Biochemist: The target is an HTH luxR-type domain-containing protein from Actinomycetes: MVGKPVLDEEDLRLLRLLAAGLPLETVARQLGLSERTVRRRIRAVCDRLGVNAPIQAVVWAVRRGML

The starting nanobody, numbered sequentially, is: DVQLQESGGGLVQAGGSLRLSCAASGSISSFDVVGWWRQAPGKEREFVARINSGGVIKLADSVKGRFTISIDSAENTLALQMNRLKPEDTAVYYCFAPNVYEYWGQGTQVTVSS

Here is the predicted structure of the unmutated complex.
Amino acid sequence: MVGKPVLDEEDLRLLRLLAAGLPLETVARQLGLSERTVRRRIRAVCDRLGVNAPIQAVVWAVRRGML
Amino acid sequence: DVQLQESGGGLVQAGGSLRLSCAASGSISSFDVVGWWRQAPGKEREFVARINSGGVIKLADSVKGRFTISIDSAENTLALQMNRLKPEDTAVYYCFAPNVYEYWGQGTQVTVSS
């Protein structure tokens, strides 16, 4: 068996909200987090995937059937 | 099924240099991104540097101008050259290589004394 998934369930939930086009304030509210924390998590996802922008992380996940 | 092994950590005085290496059981060029993360005691693991398959490099702001990331294709290793080290750089450094799954090395300790 391989290692743990690069995108966990919390990451996927975040990416689904971004893919829905929700403003970050709404994303933060739905996740129960501050906007600062949401931005930090987005950056961490991008760094793990090697992409530079949140839309690229969404595309990365969509191309692999994860969303 | 991918194994990563870091080497090159140690104790160094502030202002000094270290070079970390990461050997991979599979081809490093097969990953979309490879990189380095670090974790200091009591803190969350944080991003240090990455290089993607297109050769695009990103460094954390705290290490820009001091650290350099590179791939040695002939040796199939990922390297992190760390210059002008500061006590704040003290941490366990992890090699990281994801695809759908993430793979981490066991870590190598870097300790920077003042």

Structural biologist: Every structure and outcome here reflects a computational prediction, not a laboratory measurement.

Biochemist: Is the nanobody mutant with Val33 to Ile in CDR1 and Val100 to Thr in CDR3 an improvement or a regression?

Structural biologist: A predicted regression, so both valines stay. Neither version docks convincingly, and the two mutations' effects can't be separated.

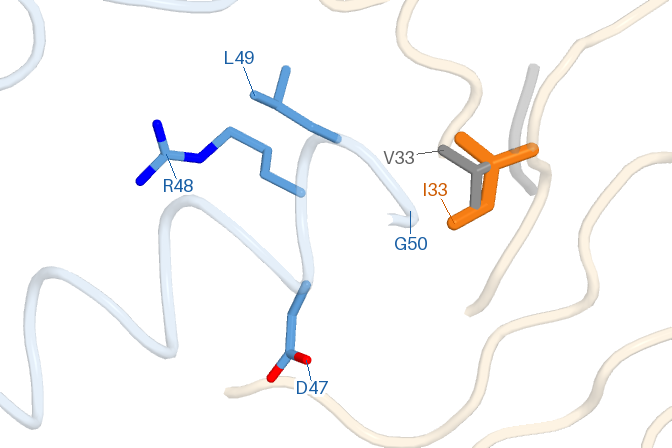
Val33 to Ile, with the old side chain gray, the new one orange, and target Asp47 through Gly50 blue. Throughout, dashed lines are the polar contacts of just the one model drawn; the description keeps to bonds found in a majority of the models.

Biochemist: Your verdict on Asp32 to Arg in CDR1: tighter, looser or the same?

Structural biologist: About the same, as modelled. Reversing the charge leaves the nanobody's placement uncertain, and Asp32 stays.

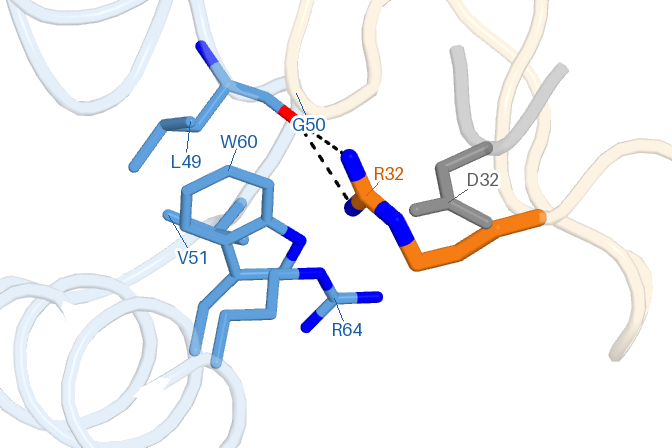
Asp32 to Arg, with target Leu49, Gly50 and Arg64.

Biochemist: With Arg50 to Tyr in CDR2 and Tyr101 to Arg in CDR3, is binding tightened or loosened?

Structural biologist: Loosened, by the look of the prediction. There are no reliable contacts to explain why, and neither mutation is kept.

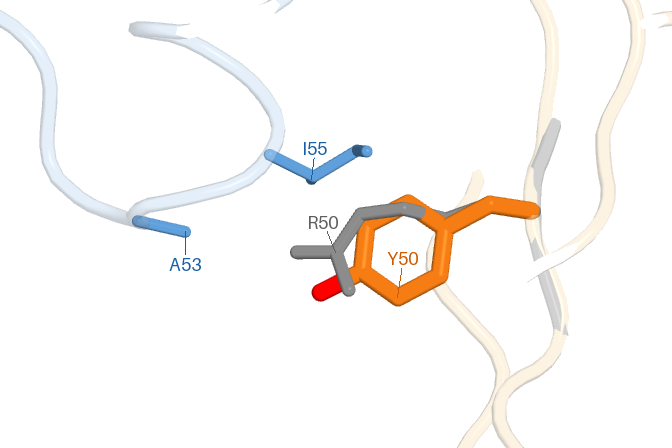
Arg50 to Tyr, with the old binder overlaid on the new pose beside target Ala53 and Ile55.

Biochemist: Does Val100 to Trp disrupt association?

Structural biologist: Yes, predicted association suffers, so valine stays. Tryptophan is much bulkier, but without a dependable pose I can't blame crowding.

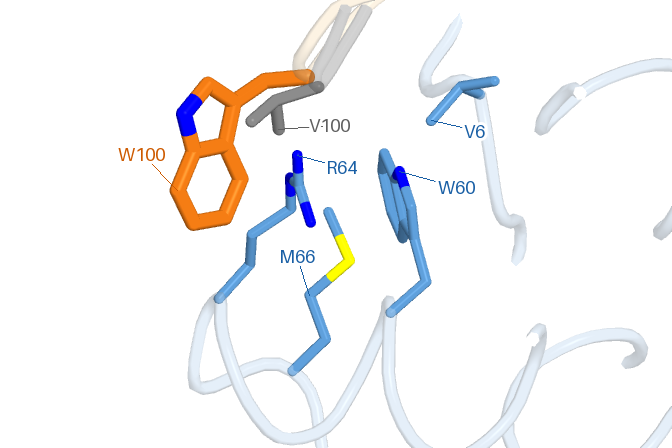
Val100 to Trp, with target Val6, Trp60, Arg64 and Met66.

Biochemist: How would you describe the impact of Val33 to Leu?

Structural biologist: Negative, the model suggests. The longer hydrophobic side chain leaves the docking unresolved, so the starting sequence remains the working design.

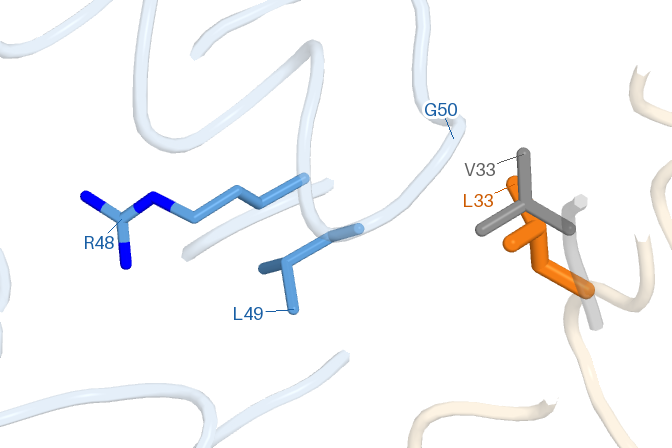
Val33 to Leu, with target Arg48, Leu49 and Gly50.

Biochemist: Is Lys58 to Arg in CDR2 an improvement or a regression?

Structural biologist: A predicted improvement, and it joins the working design. A credible pose emerges, with Arg58 lying against target Asp47 and forming a salt bridge to it, despite the positive target Arg43 nearby. Lysine is positive too, so arginine's reach and broad guanidinium group probably make the difference.

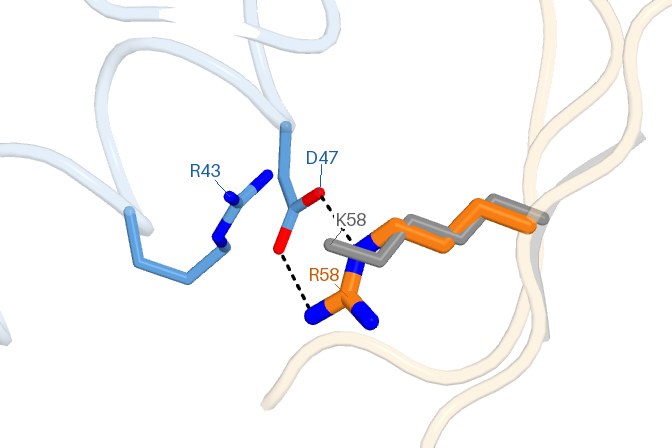
Lys58 to Arg, with target Arg43 and Asp47.

Biochemist: And Asp32 to Arg on this background: tighter, looser or the same?

Structural biologist: Far looser in the prediction, so it is dropped. Asp32 forms a salt bridge with target Arg64. Arginine would turn that attraction into repulsion, which may be why the defined pose disappears.

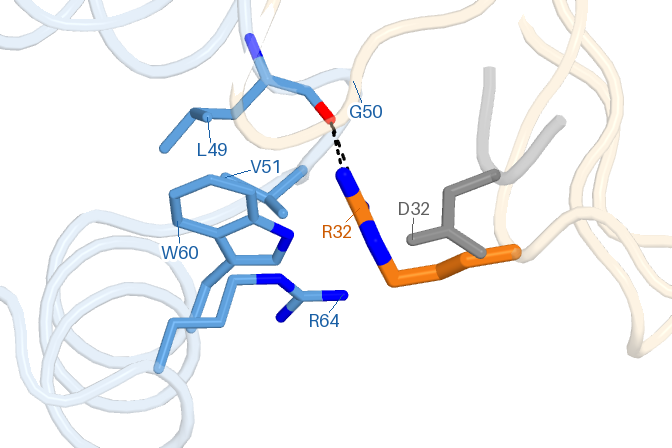
Asp32 to Arg, with target Leu49, Trp60 and Arg64.

Biochemist: Does Arg58 to Glu tighten or loosen binding?

Structural biologist: It greatly loosens predicted binding, and the placement becomes unreliable. Glutamate can't replace the salt bridge to target Asp47 and would probably repel that carboxylate. Arg58 stays.

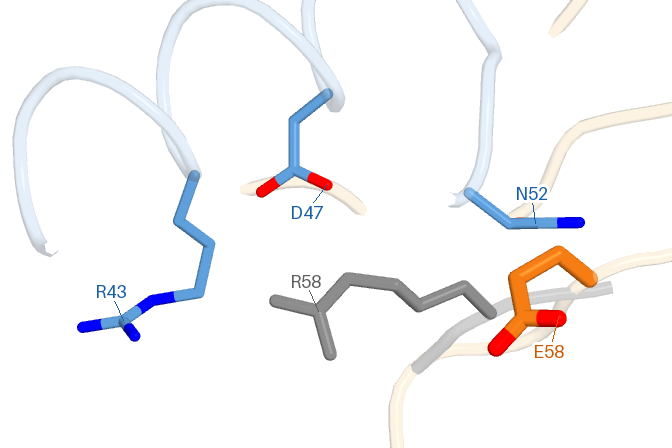
Arg58 to Glu, with target Arg43, Asp47 and Asn52.

Biochemist: Does Glu102 to Tyr in CDR3 disrupt association?

Structural biologist: Yes, severely, as modelled. Glu102 makes a backbone-to-backbone hydrogen bond with target Lys4 and rests against Lys4 and Val6, whereas the mutant has no clear pose. Tyrosine has the same backbone, so glutamate's charge or shape presumably matters, and it is retained.

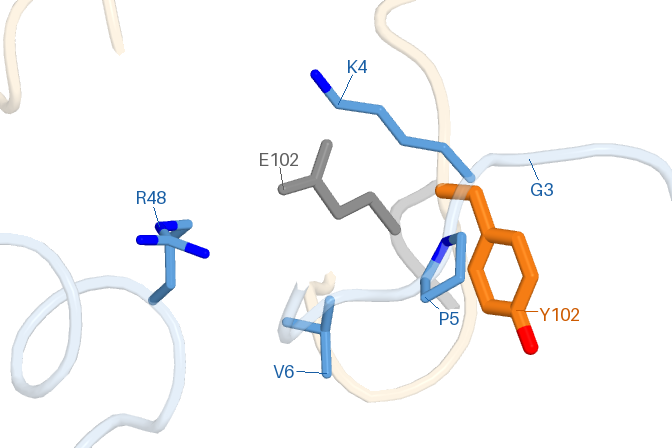
Glu102 to Tyr, overlaid on the earlier design's pose, with target Lys4, Val6 and Arg48.

Biochemist: What is the impact of Gly54 to Asp in CDR2?

Structural biologist: Positive, according to the prediction, and it carries forward. Neither residue touches the target consistently. Elsewhere, binder Asn52 gains a hydrogen bond to the backbone of target Gly50, while binder Val33 loses its packing against target Leu49. The benefit may be indirect, through the loop's conformation.

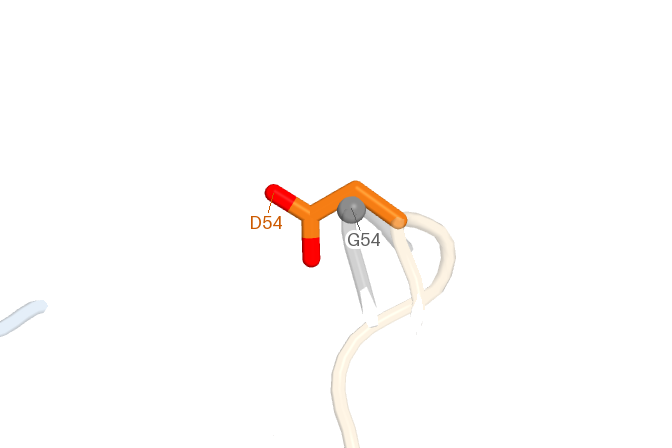
Gly54 to Asp, with no target residue close enough to draw.

Biochemist: Is Arg58 to Tyr an improvement or a regression?

Structural biologist: A large predicted regression, so arginine stays. Tyrosine packs against target Asn52 and hydrogen-bonds to it, but gives up the salt bridge with target Asp47. Those neutral contacts apparently can't replace the charge pair.

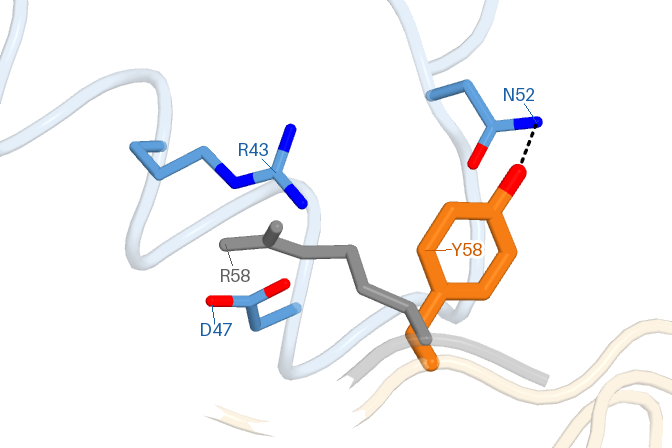
Arg58 to Tyr, with target Arg43, Asp47 and Asn52.

Biochemist: Your verdict on Asp32 to Arg together with Ile57 to Thr in CDR2?

Structural biologist: Much looser, as computed, and neither is kept. Position 32 trades its salt bridge with target Arg64 for a like-charge encounter, while position 57 makes no lasting contact either way. Binder Tyr101 gains packing against target Pro5, but binder Glu102 loses its packing and salt bridge with target Lys4. This pair alone can't tell us which mutation is responsible.

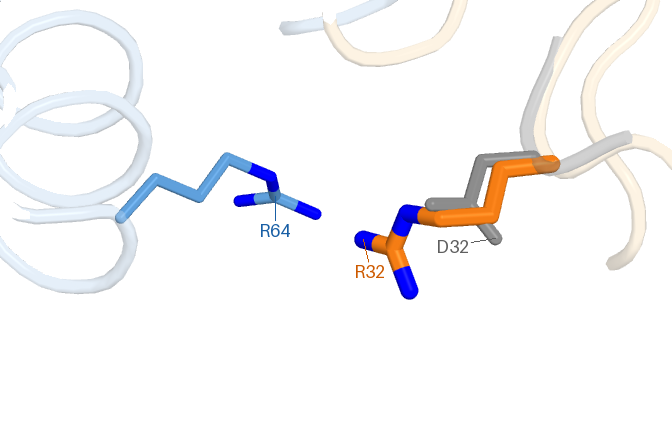
Asp32 to Arg, with target Arg64.

Biochemist: With the binder's Asn52 to Tyr in CDR2 and Glu102 to Phe, is binding tightened or loosened?

Structural biologist: Sharply loosened in the model, with no trustworthy pose, so both are discarded. Tyrosine may not reproduce Asn52's hydrogen bond to target Gly50, and phenylalanine can't form Glu102's salt bridge to target Lys4. Either loss could matter.

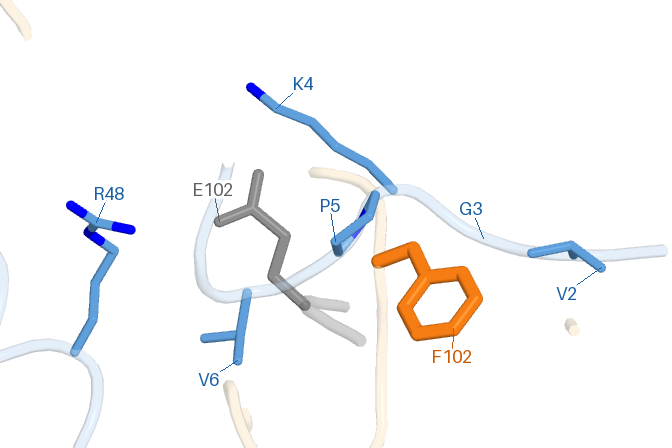
Glu102 to Phe, overlaid on the earlier design's pose, with target Lys4, Val6 and Arg48.

Biochemist: Does Asp32 to Arg alone disrupt association, now that Asp54 is present?

Structural biologist: Yes, predicted association is badly disrupted, so Asp32 stays. Arg32 hydrogen-bonds to the backbone of target Leu49 and Gly50, and binder Asp1 and Tyr101 gain packing against target Met1 and Pro5, respectively. Those additions seem not to offset facing target Arg64 with a positive charge instead of a salt bridge.

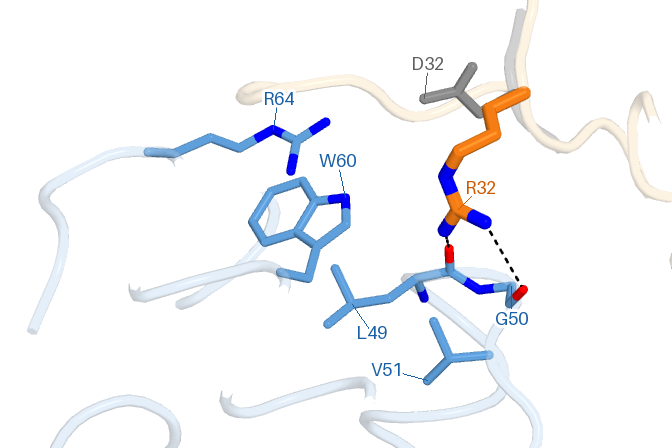
Asp32 to Arg, with target Leu49, Gly50 and Arg64.

Biochemist: How would you describe the impact of Ile57 to Thr alone?

Structural biologist: Negligible in the prediction, and it isn't adopted. Neither side chain engages the target steadily. That points to Arg32 as the liability when the two are paired.

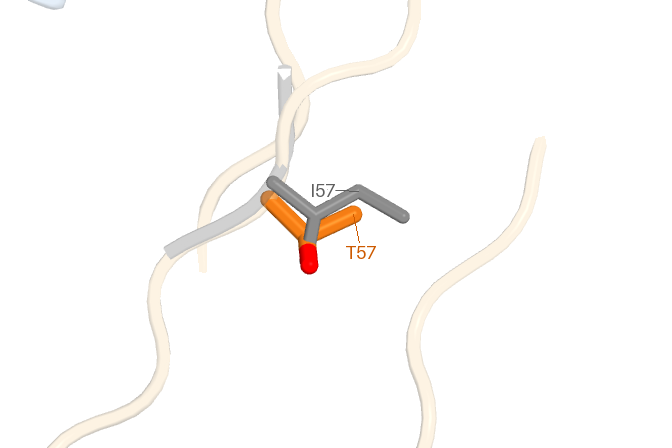
Ile57 to Thr, with no target residue close enough to draw.

Biochemist: Is Asp32 to Arg with Pro98 to Gly in CDR3 an improvement or a regression?

Structural biologist: A predicted improvement, and both enter the working design. Arg32 again gives up the salt bridge and sits near target Arg64, while hydrogen-bonding to the backbone of target Leu49. Pro98 only grazes target Val6 and Arg48, and glycine makes no persistent contact. Elsewhere, binder Trp37 gains packing against target Ala44, Tyr101 against target Pro5, and Glu102 forms a salt bridge with target Arg48.

Since Arg32 alone does so poorly on the same background, Gly98 makes the difference here, perhaps by freeing CDR3 from proline's rigidity so the interface can resettle. Whether Gly98 helps without Arg32 is unknown.

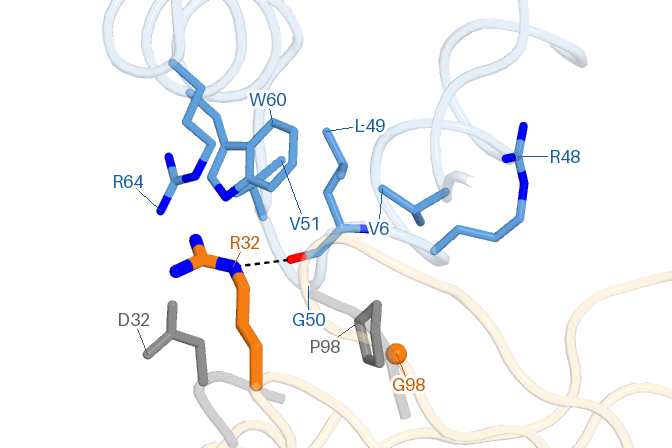
Asp32 to Arg and Pro98 to Gly, with target Val6, Arg48, Leu49 and Arg64.

Biochemist: Your verdict on Tyr101 to Thr: tighter, looser or the same?

Structural biologist: About the same, as predicted, so tyrosine stays. The smaller threonine still lies against target Gly3 and Lys4 but loses Pro5, suggesting that contact contributes little.

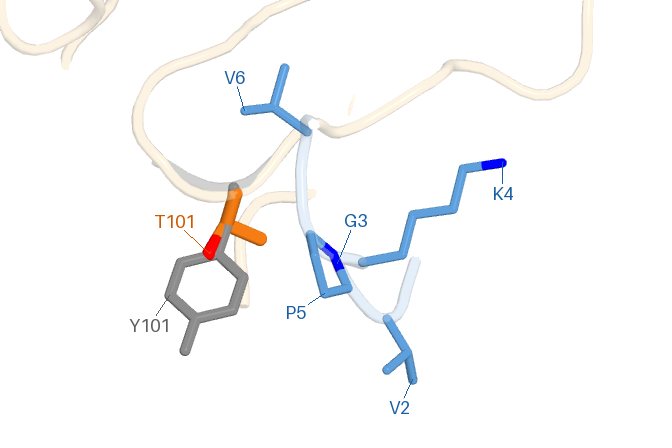
Tyr101 to Thr, with target Gly3, Lys4 and Pro5.

Biochemist: Which design comes out best overall?

Structural biologist: The one combining Asp32 to Arg, Gly54 to Asp, Lys58 to Arg and Pro98 to Gly. It has a confidently modelled interface and far better predicted binding than the start: DVQLQESGGGLVQAGGSLRLSCAASGSISSFRVVGWWRQAPGKEREFVARINSDGVIRLADSVKGRFTISIDSAENTLALQMNRLKPEDTAVYYCFAGNVYEYWGQGTQVTVSS

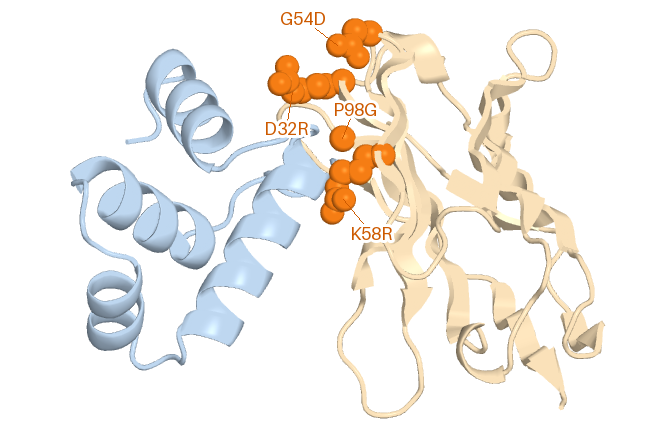
The final complex, with the target pale blue, the binder pale orange, and side chains that differ from the start as orange spheres.

Biochemist: What does this target want from a binder?

Structural biologist: The predictions favor arginines around Asp47 on the target's helix. Binder Arg50 and Arg58 both form salt bridges to it, and lysine, glutamate and tyrosine all fare worse at 58. Aromatic side chains cover the same helix, with binder Trp37, Phe47 and Phe96 collectively contacting Ala44, Asp47 and Arg48, while binder Glu44 pairs with target Arg40. Against target Gly50 in the adjoining loop, the favored design keeps a compact Val33 and a hydrogen-bonding Asn52.

CDR3 runs along the target's N-terminal segment, with Val100 and Glu102 bonding backbone to backbone with target Val6 and Lys4, respectively. Glutamate is favored at 102, where it can pair with target Arg48 or Lys4, whereas position 101 tolerates a smaller side chain.

The predictions argue against aromatics at binder position 102, tryptophan at 100 and leucine at 33. They favor Asp54 and, alongside Arg32, Gly98, although neither holds the target directly. At 32, facing target Arg64, they favor aspartate while Pro98 is present, and support arginine only together with Gly98.